Designing a minibinder for an ACT domain protein

The target is an ACT domain-containing protein from Natranaerobius trueperi.

Target sequence: MSVVIMLNDRSGALAEVLKVLAAARANVLTINQGIPIHGVSNVSIFFDTQFLILDIQTVIQNIEQLQNVKSVEVVGQKDSN

Starting binder sequence: SKMALQAEIKSILNYLFRKNPSADFAVEIVEAYEKIVKEKTGKSVGGLDPSGLTEEELKIVIKALKEEFGLN

The two are predicted to dock like this:
Amino acid sequence: MSVVIMLNDRSGALAEVLKVLAAARANVLTINQGIPIHGVSNVSIFFDTQFLILDIQTVIQNIEQLQNVKSVEVVGQKDSN
Amino acid sequence: SKMALQAEIKSILNYLFRKNPSADFAVEIVEAYEKIVKEKTGKSVGGLDPSGLTEEELKIVIKALKEEFGLN
């Protein structure tokens, strides 16, 4: 499963997102971060949802509530290859 | 080159994610990367973006990442 997150380019912002995923027991497979534009960067996180202890909508809401997160978009759940 | 060094950082980070795919370890990696960049270059970065680092800074950060996580 992939999400695209728009983050403020600020120390600790990505770690706070990952802490939400950790609390939900997500396995993080890939992180790709784009170049910041006007202090905001797009971060793609590919993670495994098989072992989540929270539903995905709750996880997304918890990420969206973070101060440094501008938006979260879910992008496909069968990103293999 | 600068692009090759940026690619090396991304390769190291993705290797670490595959070896221990827990999000707790991903937090550790991101926090270590941001700390290393700040300590070695004085720059504050938001996450894993190496694009604002010079070639010399990239070399220093690569070395420190490898030492932090016991690579090579």

Every structure and every effect on binding described here comes from a computer prediction, not a measurement.

The first mutant changes S to P at position 22, in a binder loop that grazes the target's A26, N27 and V28. Is it predicted to hold on as well as before? Yes, and even better, so it becomes the template. P22 only brushes the target, but binder N14 now meets target T30 and hydrogen bonds to the backbone of I31. Proline may stiffen the loop in a useful shape.

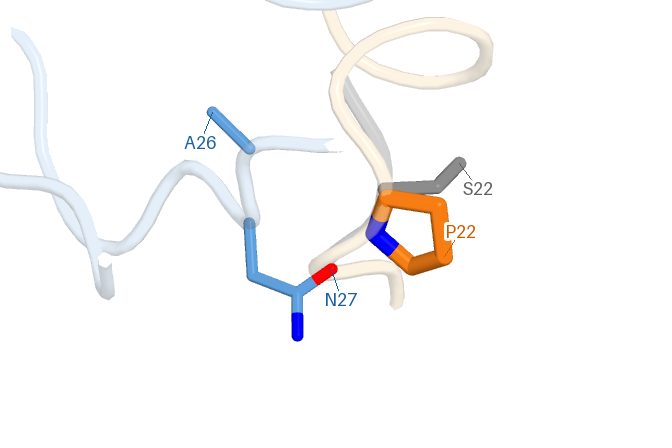
S to P at position 22 beside target A26 and N27, with the old side chain gray, the new one orange and target residues blue. Here and below, any dashes link polar atoms that lie close in one sampled model; the description keeps to bonds found in a majority of the models.

Binder A26, in helix 2, sits against the target's L18 and V28. Which way does A to L at position 26 shift predicted affinity? Sharply downward. Leucine keeps V28 but loses L18, and binder N14 loses its new contacts. The space probably fits only a small side chain.

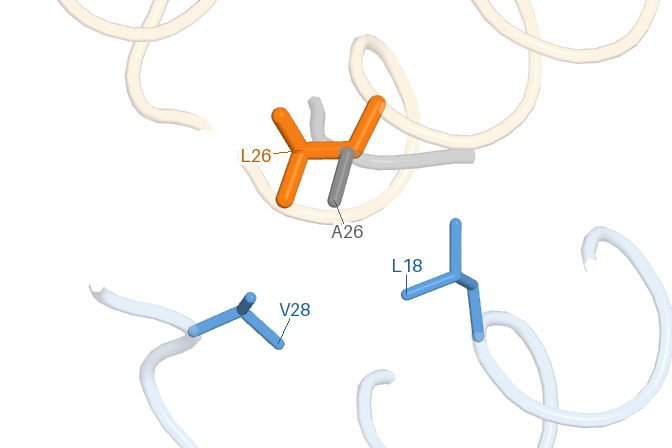
A to L at position 26, with target L18 and V28.

Binder E34 lies against the target's S11, hydrogen bonding to it and to the backbone of G12. Should we expect E to I at position 34 to boost binding? No, expect a decline. Isoleucine only skims these residues, and its hydrocarbon side chain cannot replace the hydrogen bonds.

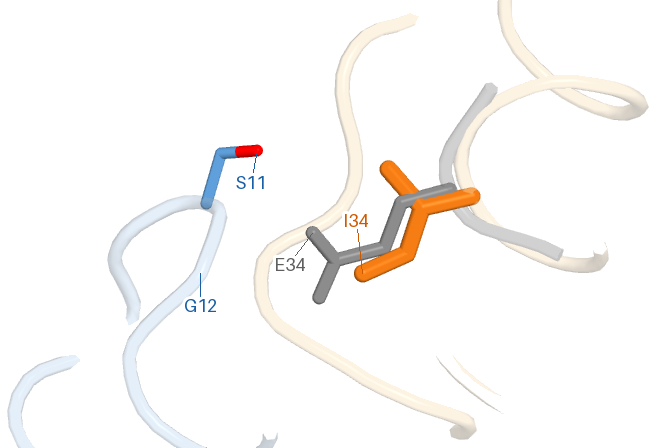
E to I at position 34, with target S11 and G12.

Binder A23 nestles against the target's L21 and A22 and makes a backbone hydrogen bond with target A26. Is A to I at position 23 predicted to be enhancing, neutral or detrimental? Strongly detrimental. Isoleucine touches target A22 and R25 but gives up L21 and the hydrogen bond, and binder P21 loses its backbone bond to target V28. The branched side chain seems to wedge the backbones apart.

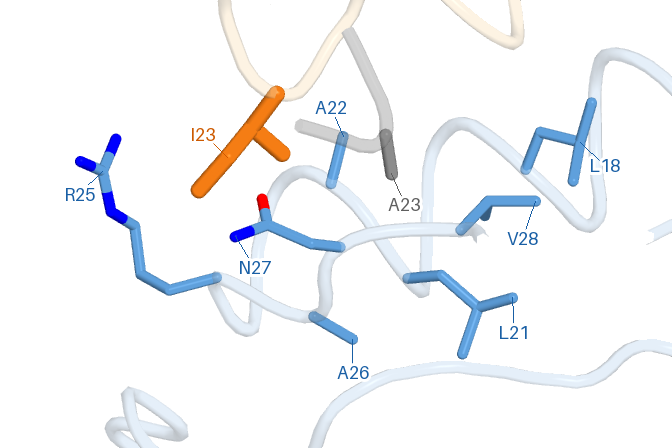
A to I at position 23, with target residues including L21, A22, R25 and A26.

Back at the glutamate that bonds to the target's S11 and G12, does a mutant with E to S at position 34 hold on as well as the template? No, it is predicted to hold less well. Serine scarcely reaches S11, and binder G46 trades its bond with target Q33 for one with L14. Polarity alone apparently isn't enough from so short a side chain.

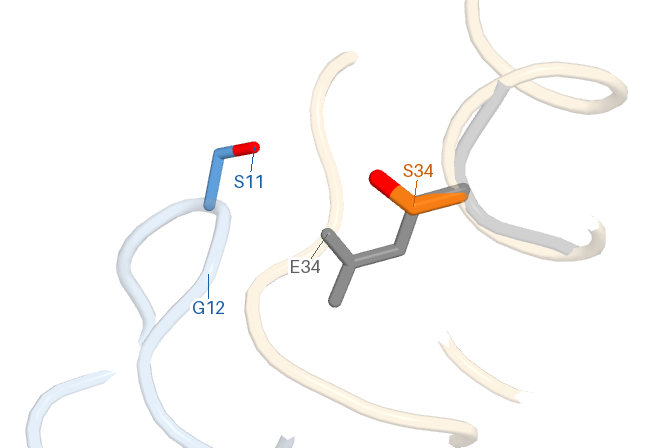
E to S at position 34, with target S11 and G12.

The next mutant pairs A to L at position 26, beside the target's L18 and V28, with L to N at position 48, where the leucine covers target L14 and I31 and its backbone bonds to Q33. Which way does predicted affinity move? Far downward, and the binder can no longer be placed reliably on the target. Asparagine seems ill suited to a greasy patch, but the change at 26 was already very costly alone, so its share is unknown.

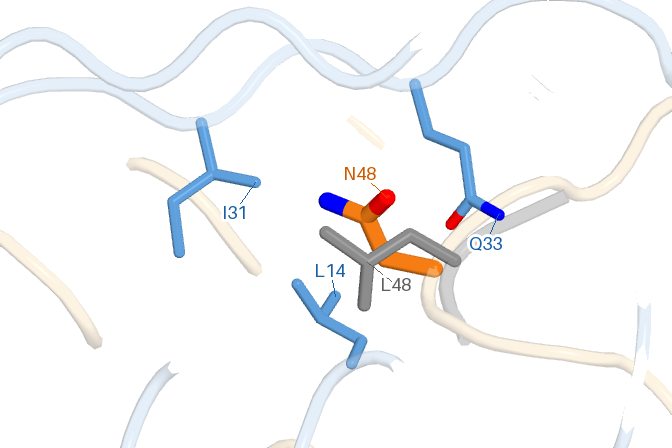
L to N at position 48, with target L14, I31 and Q33.

Should we expect a boost from E to D at position 34, which keeps the charge facing the target's S11 and G12? No, a decline is predicted. Aspartate still hydrogen bonds to S11, but no longer lies against it or bonds to G12. Taken with isoleucine and serine, this suggests the site needs both glutamate's reach and its hydrogen bond acceptors.

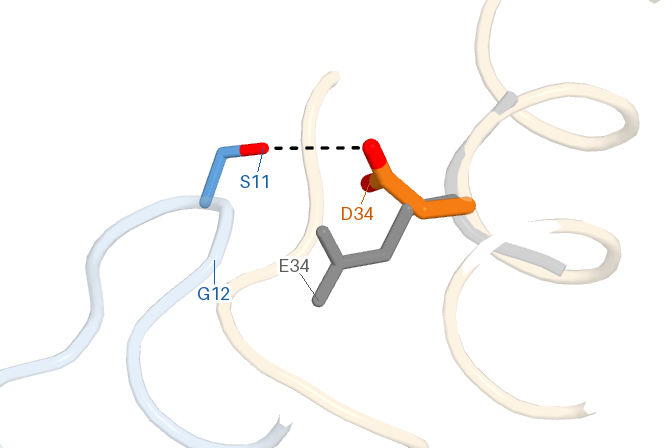
E to D at position 34, with target S11 and G12.

Binder P22 lightly touches the target's A26 and N27, and binder D24 just grazes target A22. How should we classify the predicted effect of P to N at position 22 together with D to E at position 24? Detrimental. Both new residues stay at the margin, while binder N14 slips off target T30 and binder P21 off N27. A looser loop could be responsible, though this mutant cannot separate the two changes.

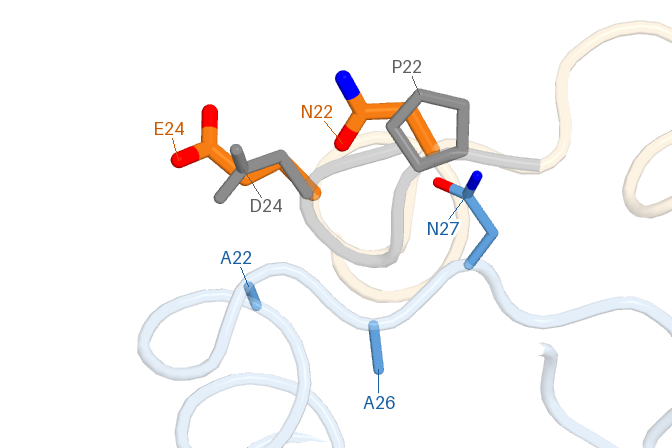
P to N at position 22 and D to E at position 24, with target A22, A26 and N27.

Binder F17, in helix 1, rests on the target's I31. With F to K at position 17, is the binder expected to hold on as well? No, much less well. Lysine lies along target V28, L29 and T30 and bonds to the backbone of L29, but it leaves I31, as does binder N14. The new contacts apparently cannot replace a ring covering a hydrophobic strand.

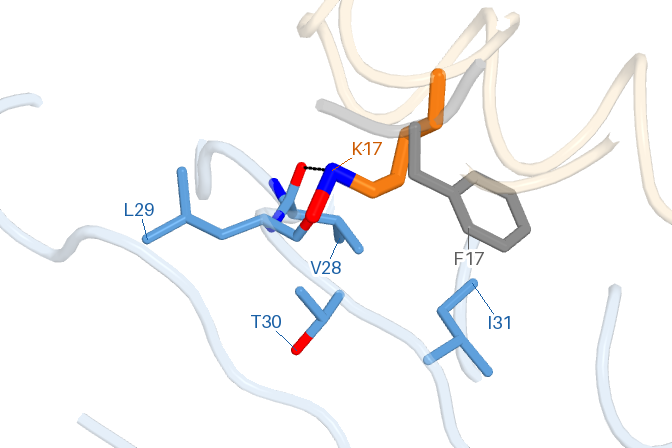
F to K at position 17, with target V28, L29, T30 and I31.

Now D to E at position 24, at the fringe near the target's A22, comes with E to D at position 57, in helix 3 and without any lasting target contact. Which way does predicted affinity go? Upward, and this mutant becomes the template. Neither residue gains a contact, and target D9 merely swaps binder G46 for D49 as a partner. The contacts don't explain the gain, and neither change can claim it alone. It does suggest that losing P22 was the problem in the earlier pair.

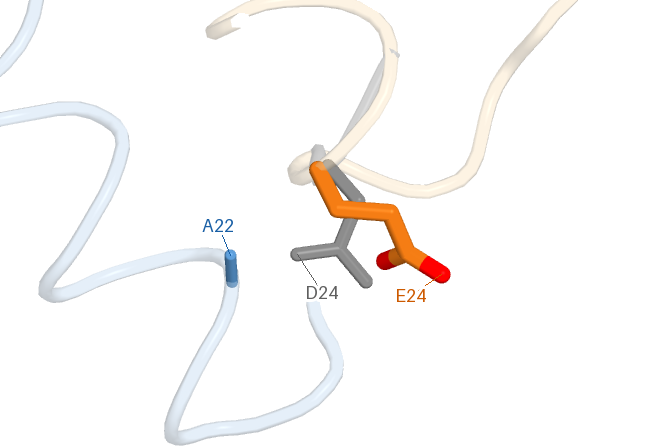
D to E at position 24, with target A22.

Binder P50 sits in a loop and makes no consistent contact with the target. Should we expect P to V at position 50 to boost binding? Yes, a boost is likely, and this is the new template. Valine stays clear of the target too, but binder S51 settles against target I35 and binder D49 eases off target D9. Removing proline may let the loop sit more comfortably.

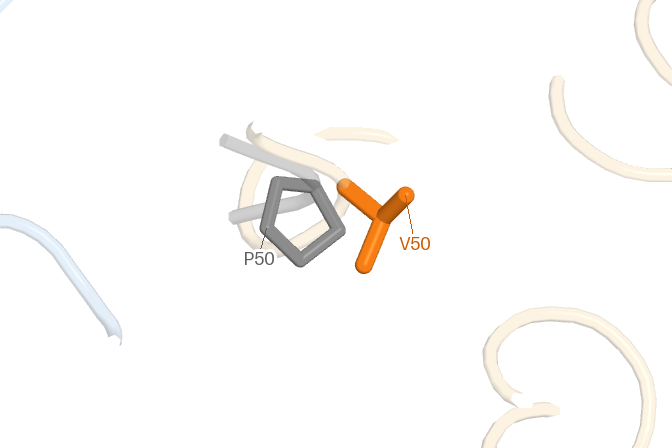
P to V at position 50, with no target residue near enough to draw.

Binder E24 only skims the target's A22. Is E to Y at position 24 enhancing, neutral or detrimental? Neutral, by the prediction, so the template stays. Tyrosine makes the same faint contact, suggesting that this rim position offers a ring little to grip.

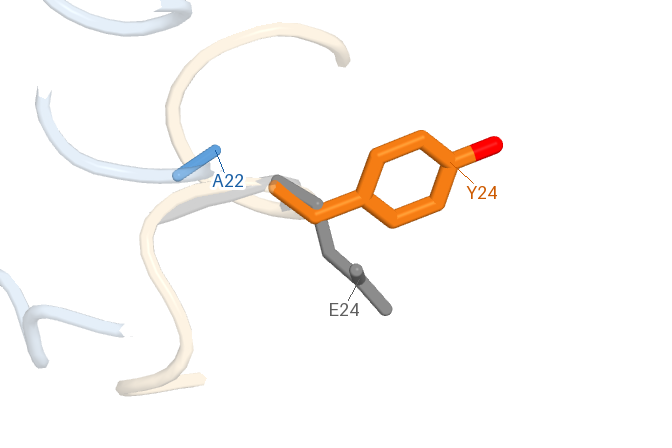
E to Y at position 24, with target A22.

Binder E31 leans on the target's A15 and forms a salt bridge with K19. Does a mutant with E to D at position 31 still hold on? Yes, about as well in the prediction, and the template is unchanged. Aspartate loses the bridge and hardly reaches A15. The bridge probably adds little, as is common for charge pairs exposed to water.

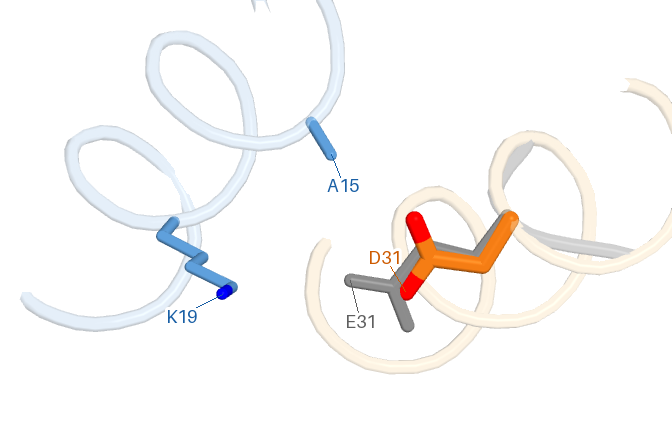
E to D at position 31, with target A15 and K19.

Binder G47 passes lightly by the target's R10, L14 and Q33. Where does G to Y at position 47 send predicted affinity? Steeply down. Tyrosine lands on target L14 and I31 and its backbone bonds to Q33, but binder L48 loses L14 and binder G46 loses Q33. The ring seems to displace neighbors that already served this patch, and the loop may also need glycine's flexibility.

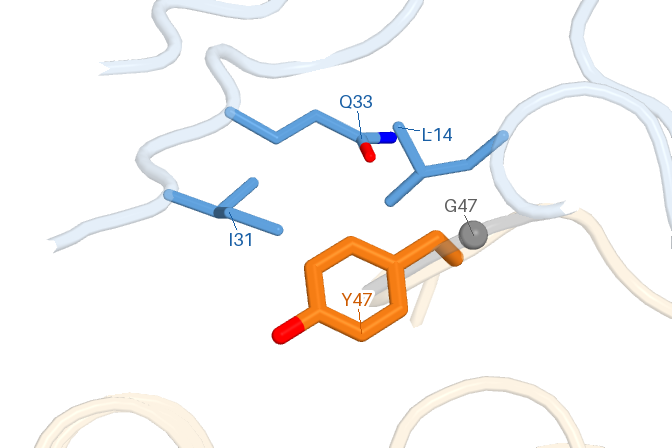
G to Y at position 47, with target L14, I31 and Q33.

Binder P21 touches the target's N27 and makes a backbone hydrogen bond with V28. Should P to Q at position 21 boost binding? No, expect essentially no change, so the template stands. Glutamine keeps those contacts and adds target L29. What matters here is probably the backbone bond, which either residue can supply.

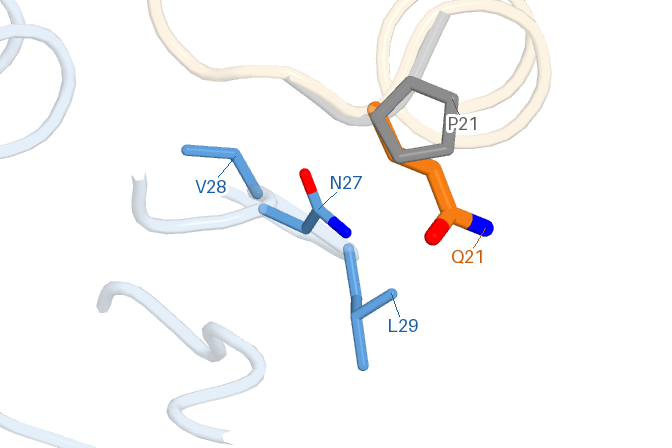
P to Q at position 21, with target N27, V28 and L29.

In the current template, binder F17 covers the target's V28 as well as I31. How does the prediction classify F to Q at position 17? Strongly detrimental. Glutamine touches V28 and bonds to its backbone, but abandons I31, and binder N14 again comes off the strand. As with lysine, a hydrogen bond seems a poor trade for hydrophobic cover.

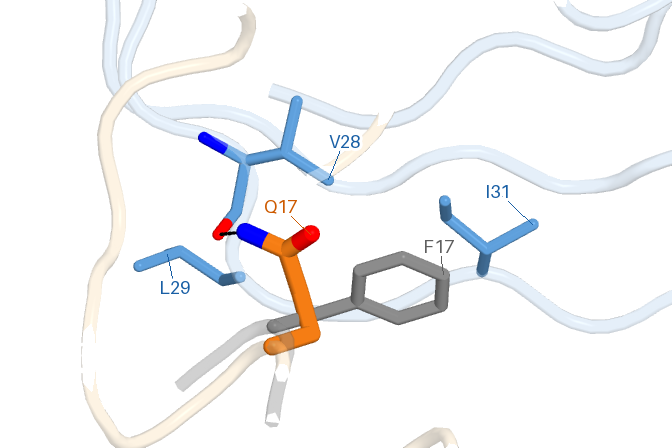
F to Q at position 17, with target V28, L29 and I31.

Binder A23 fits against the target's L21, A22 and A26, and binder V27 against L18 and K19. With A to F at position 23 and V to A at position 27, is the predicted hold as good? No, it is far weaker. Alanine keeps valine's partners and adds target A15. Phenylalanine spreads over target A22, R25, A26 and N27, but the backbone bonds from binder positions 21 and 23 disappear. The echo of isoleucine points to bulk at 23, though neither change is tested alone.

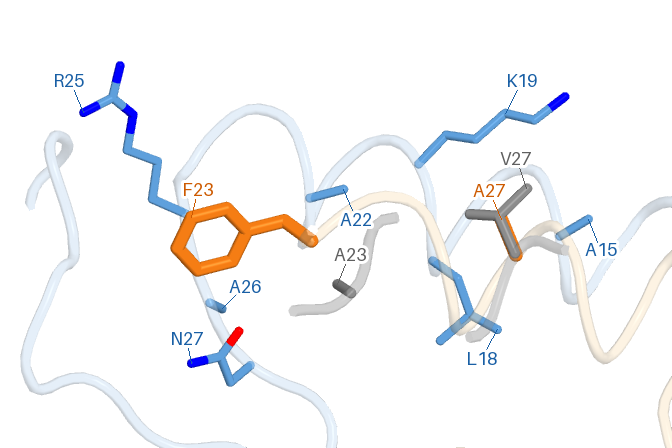
A to F at position 23 and V to A at position 27, with target residues including L18, K19, A22 and A26.

Binder D49 rests on the target's P36, close to the like charge of target D9. Which way does D to N at position 49 move predicted affinity? Neither way to speak of, and the template is kept. Asparagine retains P36 and hydrogen bonds to D9. That looks like better chemistry, but the repulsion may have cost little to begin with.

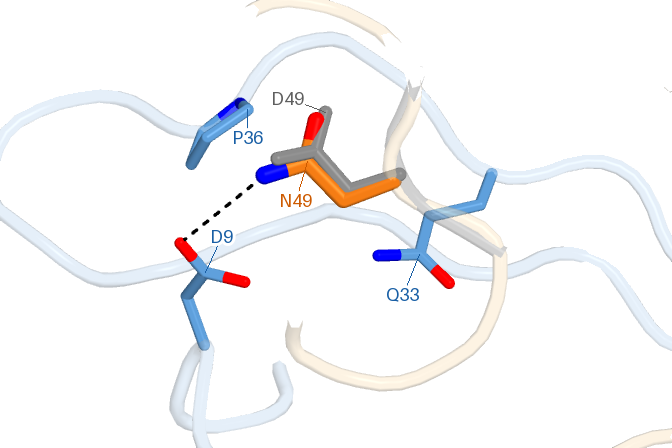
D to N at position 49, with target D9, Q33 and P36.

Binder V27 lies against the target's L18 and K19, while the backbone of binder G46 bonds to target D9 and Q33. Should we expect V to F at position 27 with G to D at position 46 to boost binding? No, expect a large decline, with no trustworthy placement of the binder. The ring may crowd the target helix, or aspartate may distort the loop and repel D9. Either or both could be at fault.

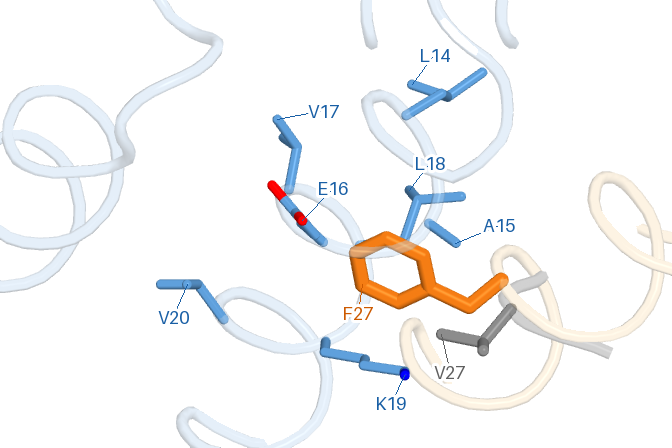
V to F at position 27, laid onto the template's pose, with target residues including A15, L18 and K19.

The best design overall carries S to P at position 22, D to E at position 24, P to V at position 50 and E to D at position 57. It is predicted to bind far better than the start, with a confidently modelled interface, although none of these residues makes a substantial target contact.

Final binder sequence: SKMALQAEIKSILNYLFRKNPPAEFAVEIVEAYEKIVKEKTGKSVGGLDVSGLTEEDLKIVIKALKEEFGLN

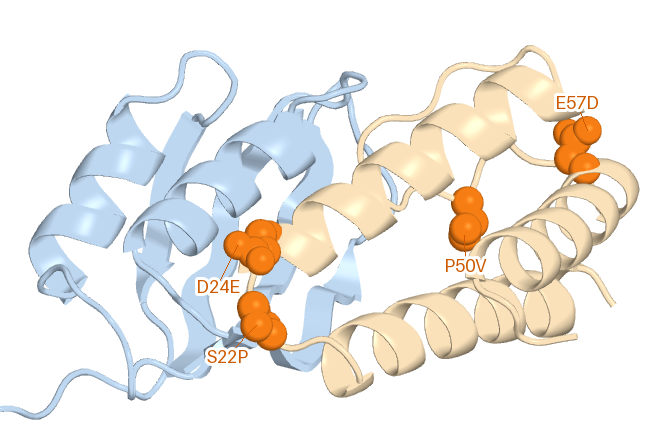
The final complex, with the target pale blue, the binder pale orange and side chains that differ from the start as orange spheres.

For this target, the predictions favor a close hydrophobic fit over its L14, L18, V28 and I31. The binder supplies that with the ring of F17, a small alanine at 26, and V27, V30 and L48, though those last three were never changed alone. Alanine at 23 leaves room for backbone bonds to the target's A26 and V28, while binder N14 bonds to the backbone of I31. A long glutamate at 34 reaches the target's S11 and G12. In the loops, the predictions favor proline at 22, glycine at 47 and valine over proline at 50.

Binder positions 21, 24, 31 and 49 tolerate the alternatives tried. The changes to avoid, by these predictions, are bulk at 23, 26 or 47, polar replacements at 17, and shorter or nonpolar side chains at 34.